A Minibinder Against a Limonene-1,2-Epoxide Hydrolase Domain

Our starting design is a 94-residue minibinder that lies against a limonene-1,2-epoxide hydrolase domain-containing protein from Actinomycetota.

Target: MSANDPLRTVLDFFRAFEGNDVEEAIKFVADDLEYVNVPLGFDAGTVIGPEGMRAVLGPAFAGVSRNEFIVRTTATNGDTVFVERLDRHRLANGWAELPVNGVFTVRDGKITQWRDYFDMNVFVTQMAASA

Starting design: SKKEEKIKKDLEKLKKLVKRKKIQLPDEAILILLEAAQKLGVELKFDEKGDNKVIGIIKKSISEEEKERINQLLALFQFFFMLDPDAIEIEYVD

Predicted starting complex, target first:
Amino acid sequence: MSANDPLRTVLDFFRAFEGNDVEEAIKFVADDLEYVNVPLGFDAGTVIGPEGMRAVLGPAFAGVSRNEFIVRTTATNGDTVFVERLDRHRLANGWAELPVNGVFTVRDGKITQWRDYFDMNVFVTQMAASA
Amino acid sequence: SKKEEKIKKDLEKLKKLVKRKKIQLPDEAILILLEAAQKLGVELKFDEKGDNKVIGIIKKSISEEEKERINQLLALFQFFFMLDPDAIEIEYVD
Repeated sequence: MSANDPLRTVLDFFRAFEGNDVEEAIKFVADDLEYVNVPLGFDAGTVIGPEGMRAVLGPAFAGVSRNEFIVRTTATNGDTVFVERLDRHRLANGWAELPVNGVFTVRDGKITQWRDYFDMNVFVTQMAASA
Repeated sequence: SKKEEKIKKDLEKLKKLVKRKKIQLPDEAILILLEAAQKLGVELKFDEKGDNKVIGIIKKSISEEEKERINQLLALFQFFFMLDPDAIEIEYVD
């Protein structure tokens, strides 16, 4: 894959999260990033830029000792990348597992849009049980 | 029971917060979080005026493992209710 391949950018972005280091992952996103957790709603679930990303992911990863992002299926159409994955987060009492469909837009080697679609009840159940 | 009454009361407060912030979080998800807090012995106090604070009140001696589990639970509250930094506090009372 070339250095400007949108799929490579997204996969490297997930690899940066393996160390549970939001600052390493932020290197892959644009200053005008639009990050959406769709089940929270397109208004309420939307944050902007690296600062918005820190504000959401800092609490989300609080107490998580290990992350695994198991990529299943991908598709690319121009600058848009679709990633079907299983997210696994290790907490004090076990692994929380969440199937996620992510949609990304990549421009100039940076993620400019990131939308995650997932089942809210599965997420809350898995996280609460593993905490 | 008194535990069921507390959960119902807290559910109504969190539904108001969700509505105020326009968050799409279903009642069942809120209940799962409230029940998890009760199982860990955490009594929740909420800010009803929009300060967006959630205070976990702990009235018992707790182990280091229990402290970690409580902290993780409260971080979930911060995430799902989109609370500002430092909106989650823990108070230990006798």

The binder's second and third helices meet the target helix carrying Met120, Phe123, Val124 and Met127, while binder Gln24, in a loop, pairs backbone to backbone with target Leu40. Every structure and outcome here is a prediction, with no measured affinity behind it. Each candidate is made from, and compared with, the best design so far, the incumbent.

1. Ile23→Glu likely disfavors complex formation, and strongly. Binder Ile23 only grazes target Leu40 and Ala44, yet with glutamate the candidate has no reliable placement. A charge may sit poorly beside those nonpolar groups, or the loop may need isoleucine for its shape.

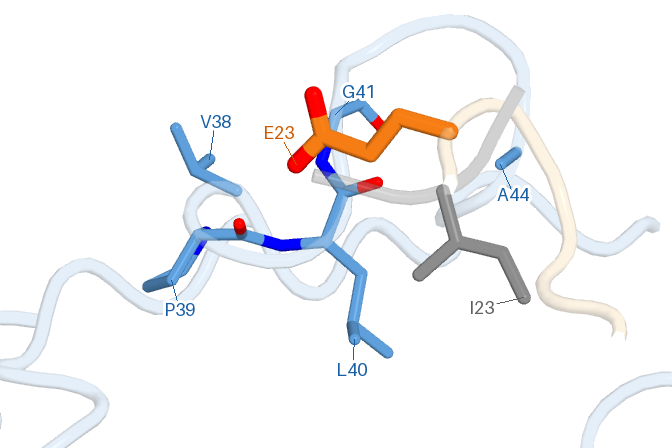
Ile23→Glu, overlaid on the starting pose near target Leu40 and Ala44, with the old side chain gray, the new one orange and target residues blue. Each close-up shows one of several predicted models, with close polar atoms joined by dashes; only those that persist from model to model count as bonds in the text.

2. With Ile23→Trp and Gln72→Leu, the predicted grip on the target is far looser than before. Gln72, on the third helix, hydrogen-bonds to the backbone of target Gly63 and Ala92, which a leucine side chain cannot do, and tryptophan may crowd the loop. The pose becomes uncertain, and either swap could be responsible.

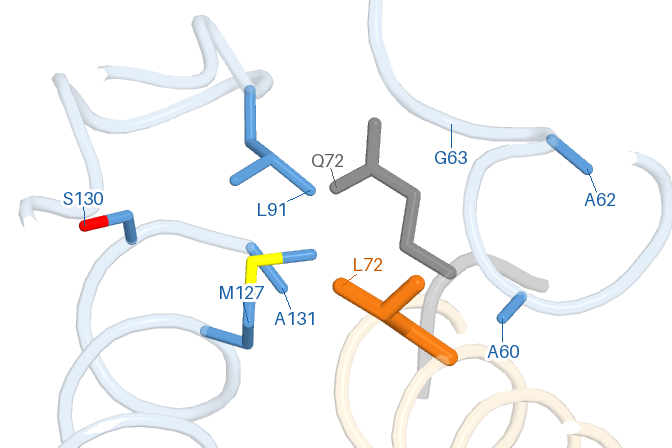
Gln72→Leu, with target Gly63, Leu91 and Met127.

3. Relative to the incumbent, Gln72→His with Met82→Lys makes the predicted interaction weaker. No dependable pose emerges. Histidine's ring may miss glutamine's backbone partners, or lysine may be a poor substitute for the loop methionine resting on target Ala44.

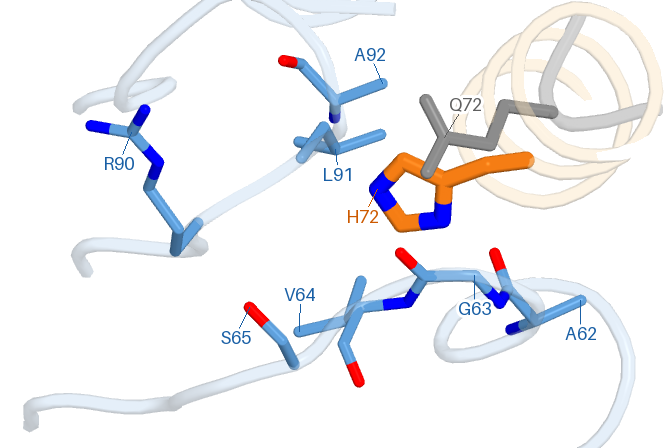
Gln72→His, overlaid on the starting pose near target Gly63, Leu91 and Ala92.

4. Lys21→Glu likely disfavors complex formation. Lys21, on the first helix, only brushes target Ala44, and reversing its charge leaves the docking uncertain. So slight a contact doesn't explain the loss.

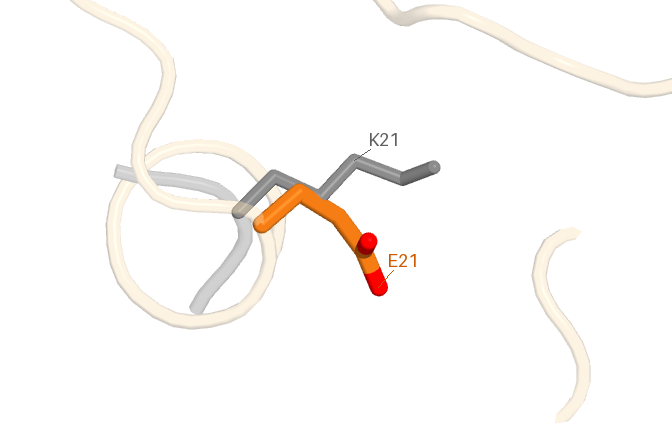
Lys21→Glu, with no target residue close enough to draw.

5. The Gln24→Met variant's modelled grip is about as tight as before. Methionine keeps the backbone bond to target Leu40 and the packing on Leu40 and Gly41, as we might expect where the main chain does the bonding. Binder Phe79 picks up target Asn37 and Leu40, but the incumbent stays.

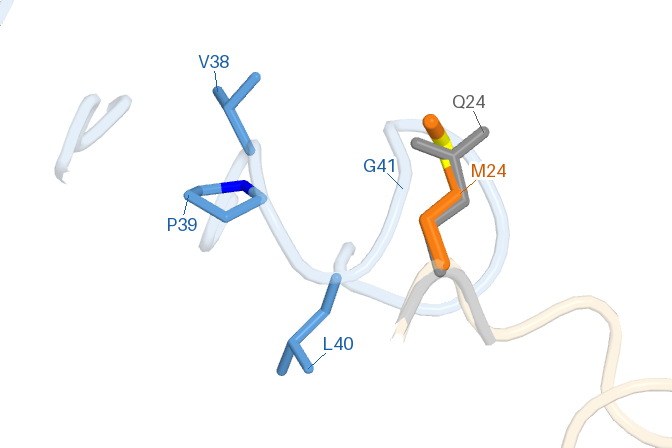
Gln24→Met, with target Pro39, Leu40 and Gly41.

6. Lys22→Leu makes the predicted interaction much weaker. This loop lysine hardly reaches target Leu40 and Ala44, yet with leucine the binder finds no settled position. The contacts offer little explanation; perhaps an oily side chain alters the loop.

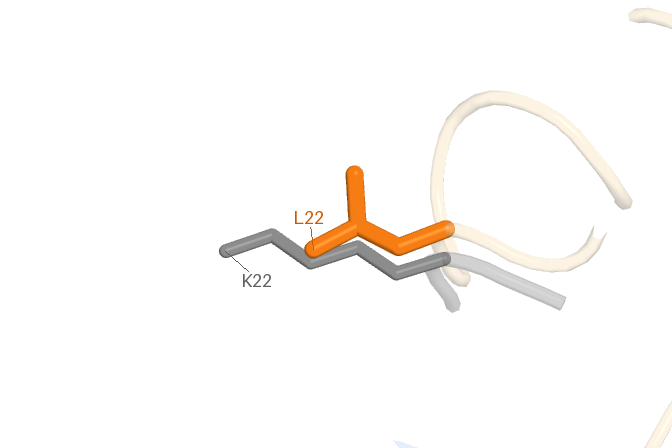
Lys22→Leu, with no target residue near enough to show.

7. Ala36→Lys likely favors complex formation. Alanine, on the second helix, scarcely reaches target Ala128. Lysine packs on Ala128 and Ala131 and hydrogen-bonds to both backbones, while binder Ala75 gains target Pro59. A helix's end offers free carbonyls, which plausibly suit lysine's positive tip. This becomes the incumbent.

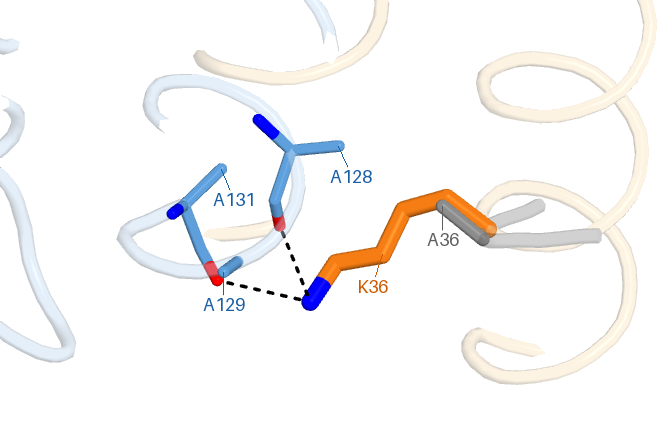
Ala36→Lys, with target Ala128, Ala129 and Ala131.

8. With Ala75→Ile, the computed grip is essentially no tighter or looser. On the third helix, alanine packs on target Pro59, whereas isoleucine only skims Pro59, Ala60, Ala62 and Gly63. Binder Phe79 trades target Ala60 for Leu40. The extra bulk seems to buy nothing, so alanine stays.

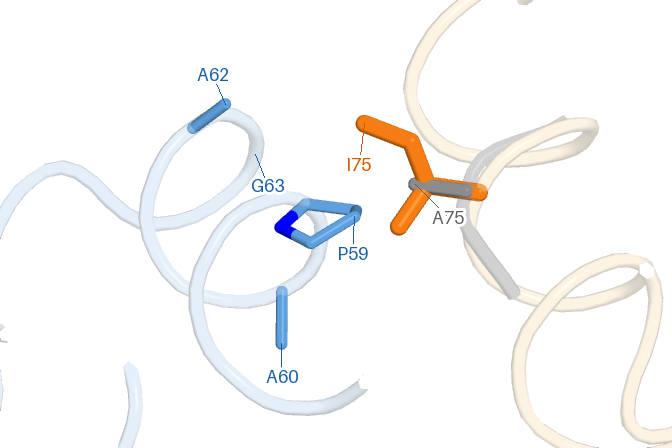
Ala75→Ile, with target Pro59, Ala60, Ala62 and Gly63.

9. Leu25→Met makes the predicted interaction stronger. Leucine, in the loop, packs on target Met120; methionine reaches Val124 as well. Binder Gln24 moves its backbone bond from target Leu40 to Pro39, and binder Met82 gains Ala44 as Ile23 leaves it. A flexible, unbranched chain may let the loop settle better. We carry methionine forward.

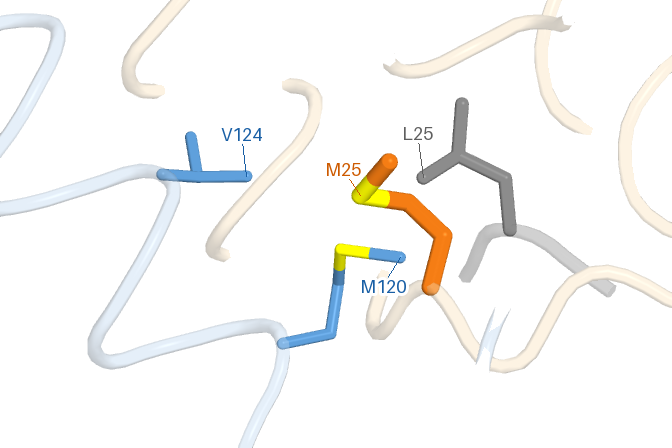
Leu25→Met, with target Met120 and Val124.

10. Gln24→Ala with Arg69→Lys likely disfavors complex formation. Ala24 preserves the backbone bond and packing with target Pro39. On the third helix, Lys69 still skims target Asn93 but loses arginine's faint touch on Ala131. These small differences don't tell us which swap costs more.

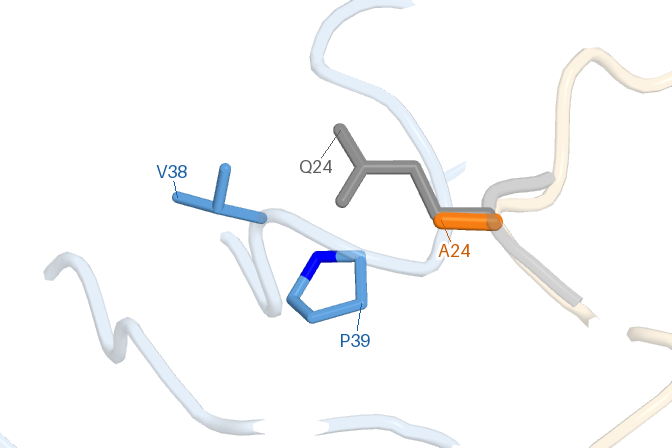
Gln24→Ala, with target Val38 and Pro39.

11. The predicted grip of the Glu65→Lys, Gln72→Asn variant is tighter than before. Neither residue at binder position 65 makes steady contact here. Asn72 still packs on target Gly63, but lacks glutamine's hydrogen bond to it and the contact with Leu91. Further along that helix, binder Ala75, Gln78 and Phe79 all gain target Pro59. The shorter amide may let the helix settle closer, or the charge reversal may help. Both swaps are kept.

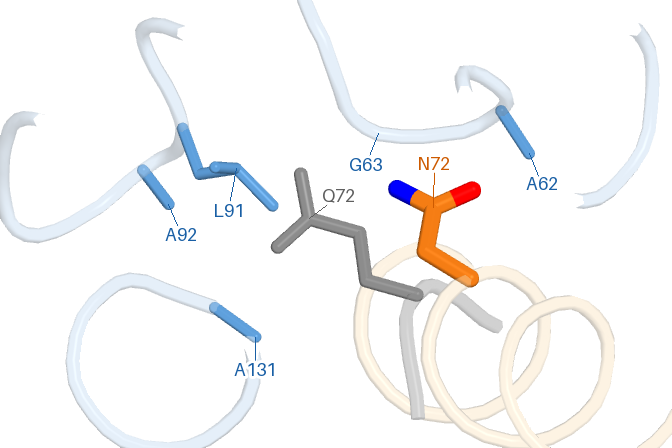
Gln72→Asn, with target Gly63, Leu91 and Ala92.

12. Gln78→Arg with Phe80→Val makes the modelled interaction stronger. Arginine only grazes target Pro59, where glutamine packed, and valine keeps target Met120 and Phe123 but gives up Val124. Earlier in this helix, binder Glu68, Arg69 and Asn72 gain target Ala92, Ala131 and Leu91, respectively. Binder Met25 loses target Val124, Asn72 loses Gly63, and Glu28 loses its hydrogen bond to Asn121. The helix may be reseating, though we can't credit either swap alone. Both join the incumbent.

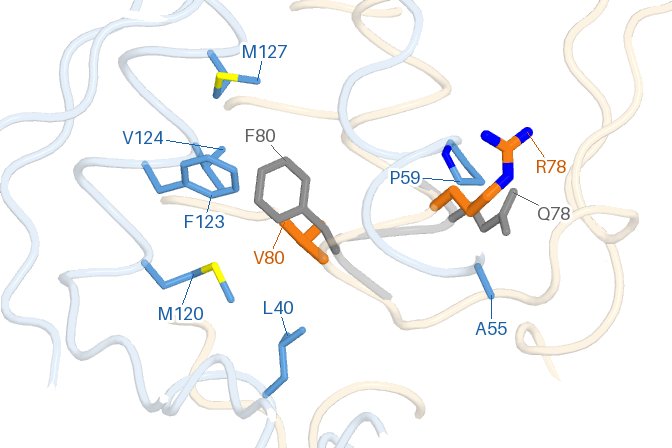
Gln78→Arg and Phe80→Val, with target Pro59, Met120, Phe123 and Val124.

13. Val54→Ile likely leaves complex formation unaffected. Neither side chain on this binder strand makes lasting contact with the target, and both suit a strand. Valine stays.

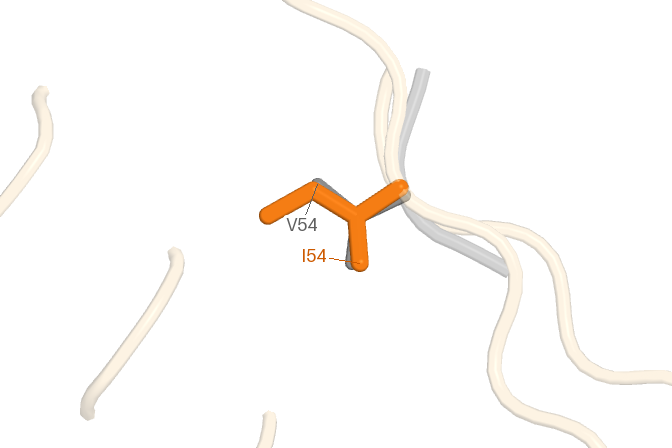
Val54→Ile, with no target residue within drawing range.

14. The Leu73→Ser variant's predicted grip is far looser. Both side chains only brush target Ala131, but binder Glu68, Arg69 and Asn72 lose their packing on target Ala92, Ala131 and Leu91. Leucine probably braces the third helix, a job that small, polar serine does poorly.

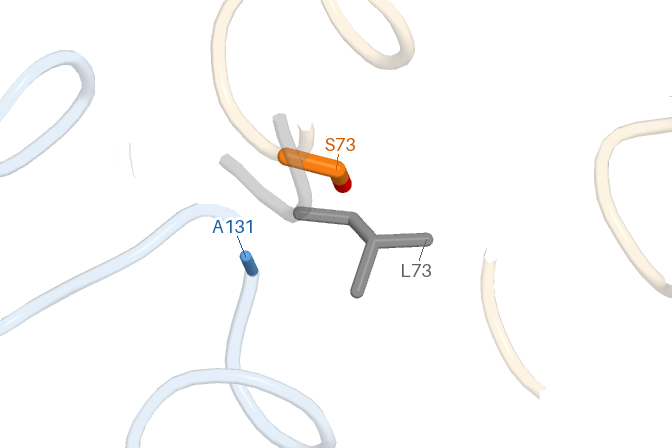
Leu73→Ser, with target Ala131.

15. Lys6→Gln with Lys67→Arg makes the computed interaction neither appreciably stronger nor weaker. These positions, on the first and third helices, have no steady hold on the target before or after, and both remain polar. The incumbent stands.

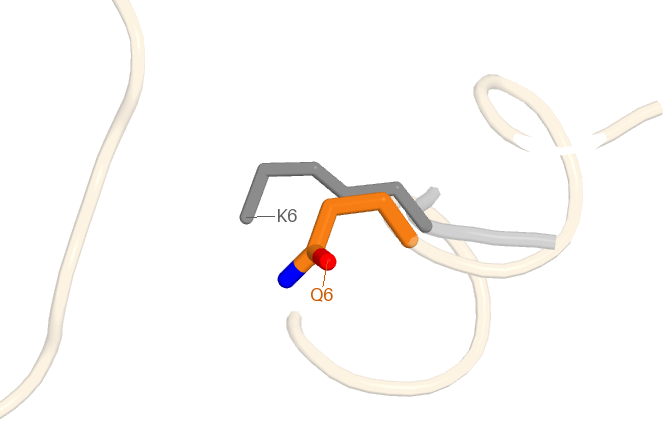
Lys6→Gln, with no target residue close enough to appear.

16. Met25→Ile likely disfavors complex formation. Isoleucine still packs on target Met120, and binder Ala29 gains Asn121, but binder Lys36 loses its packing on target Ala128 and Val80 loses Phe123. Branching close to the backbone may nudge the binder out of position.

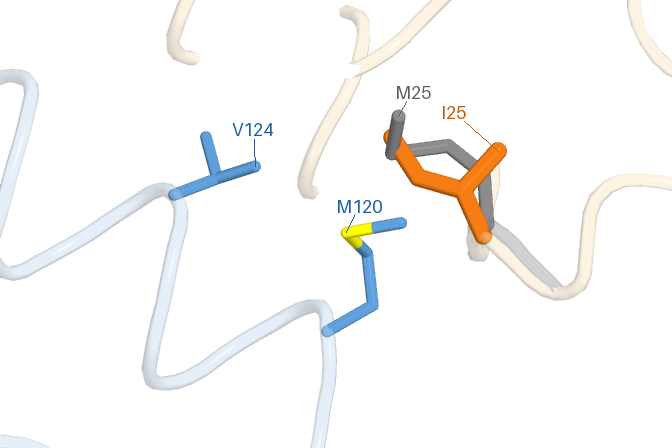
Met25→Ile, with target Met120 and Val124.

17. With Met25→Gln, the expected grip is much looser than before. Glutamine also touches target Met120, but binder Gln24 shifts its backbone bond from target Pro39 back to Leu40, and binder Ala29 loses Val124. Glutamine is roughly methionine's length, so its polar amide is the likely misfit on this oily patch.

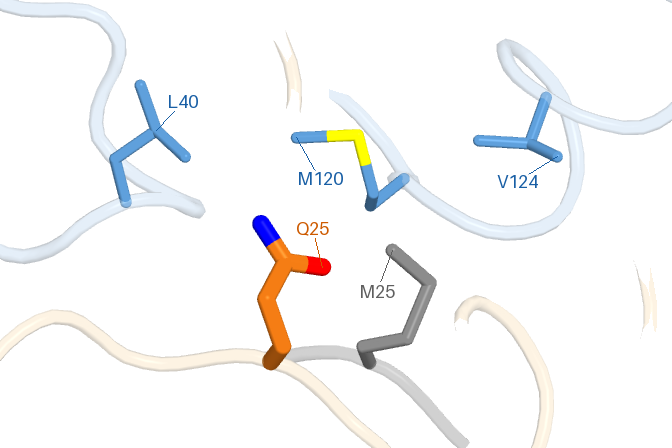
Met25→Gln, with target Leu40, Met120 and Val124.

18. Ile32→Thr with Glu35→Lys leaves the predicted interaction about as strong as it was. On the second helix, threonine keeps target Val124 but drops Thr125, position 35 has no steady contact either way, and binder Ala29 gains target Asn121. The pair seems tolerated, but we keep neither.

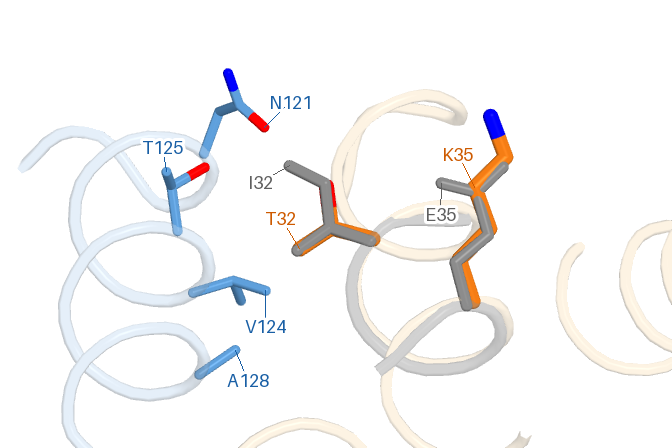
Ile32→Thr and Glu35→Lys, with target Asn121, Val124, Thr125 and Ala128.

The best design is therefore candidate 12, carrying Leu25→Met, Ala36→Lys, Glu65→Lys, Gln72→Asn, Gln78→Arg and Phe80→Val. It is predicted to bind far better than the start, with a confidently modelled interface.

Final design: SKKEEKIKKDLEKLKKLVKRKKIQMPDEAILILLEKAQKLGVELKFDEKGDNKVIGIIKKSISEKEKERINNLLALFRFVFMLDPDAIEIEYVD

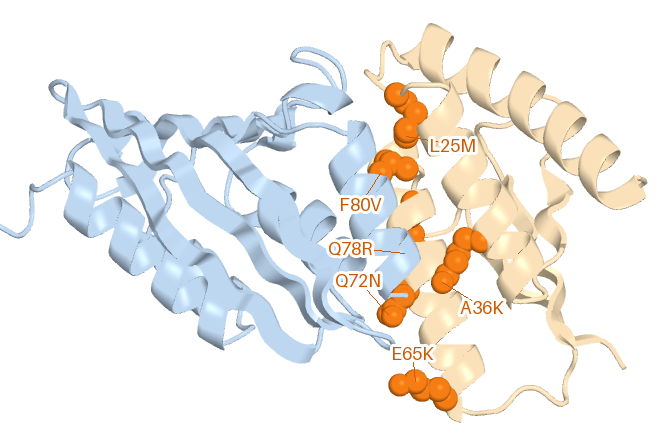
The final complex, with the target pale blue, the binder pale orange and the side chains that differ from the start as orange spheres.

So what does this target want? The predictions favor a nonpolar center. Binder position 25 lies on target Met120, where methionine does best of the residues tried. Binder Ala29, Ile32 and Leu33 cover target Val124, while Leu76, Phe79 and Val80 gather around target Phe123. Phe79 also reaches target Leu40, Val56 and Ala60, and binder Met82 covers Leu40 and Ala44.

Around that center, they favor hydrogen bonds to the target's backbone. In the final model, binder Lys36 bonds to target Ala128 and Ala131, Arg69 to Ala131, and Gln24, through its own backbone, to Pro39. Binder Asn72 bonds to target Gly63 and Ala92, and Lys65 to Ala92, although those bonds are absent when the two swaps first appear. Of these polar side chains, only Lys36 shows a gain on its own.

The predictions disfavor glutamine or isoleucine at binder position 25, serine at 73, glutamate at 21 or 23, and leucine at 22, and extra bulk at 75 brings no benefit. They favor keeping Lys21, Lys22, Ile23 and Leu73, which make little contact with the target but may hold the contacting residues in place.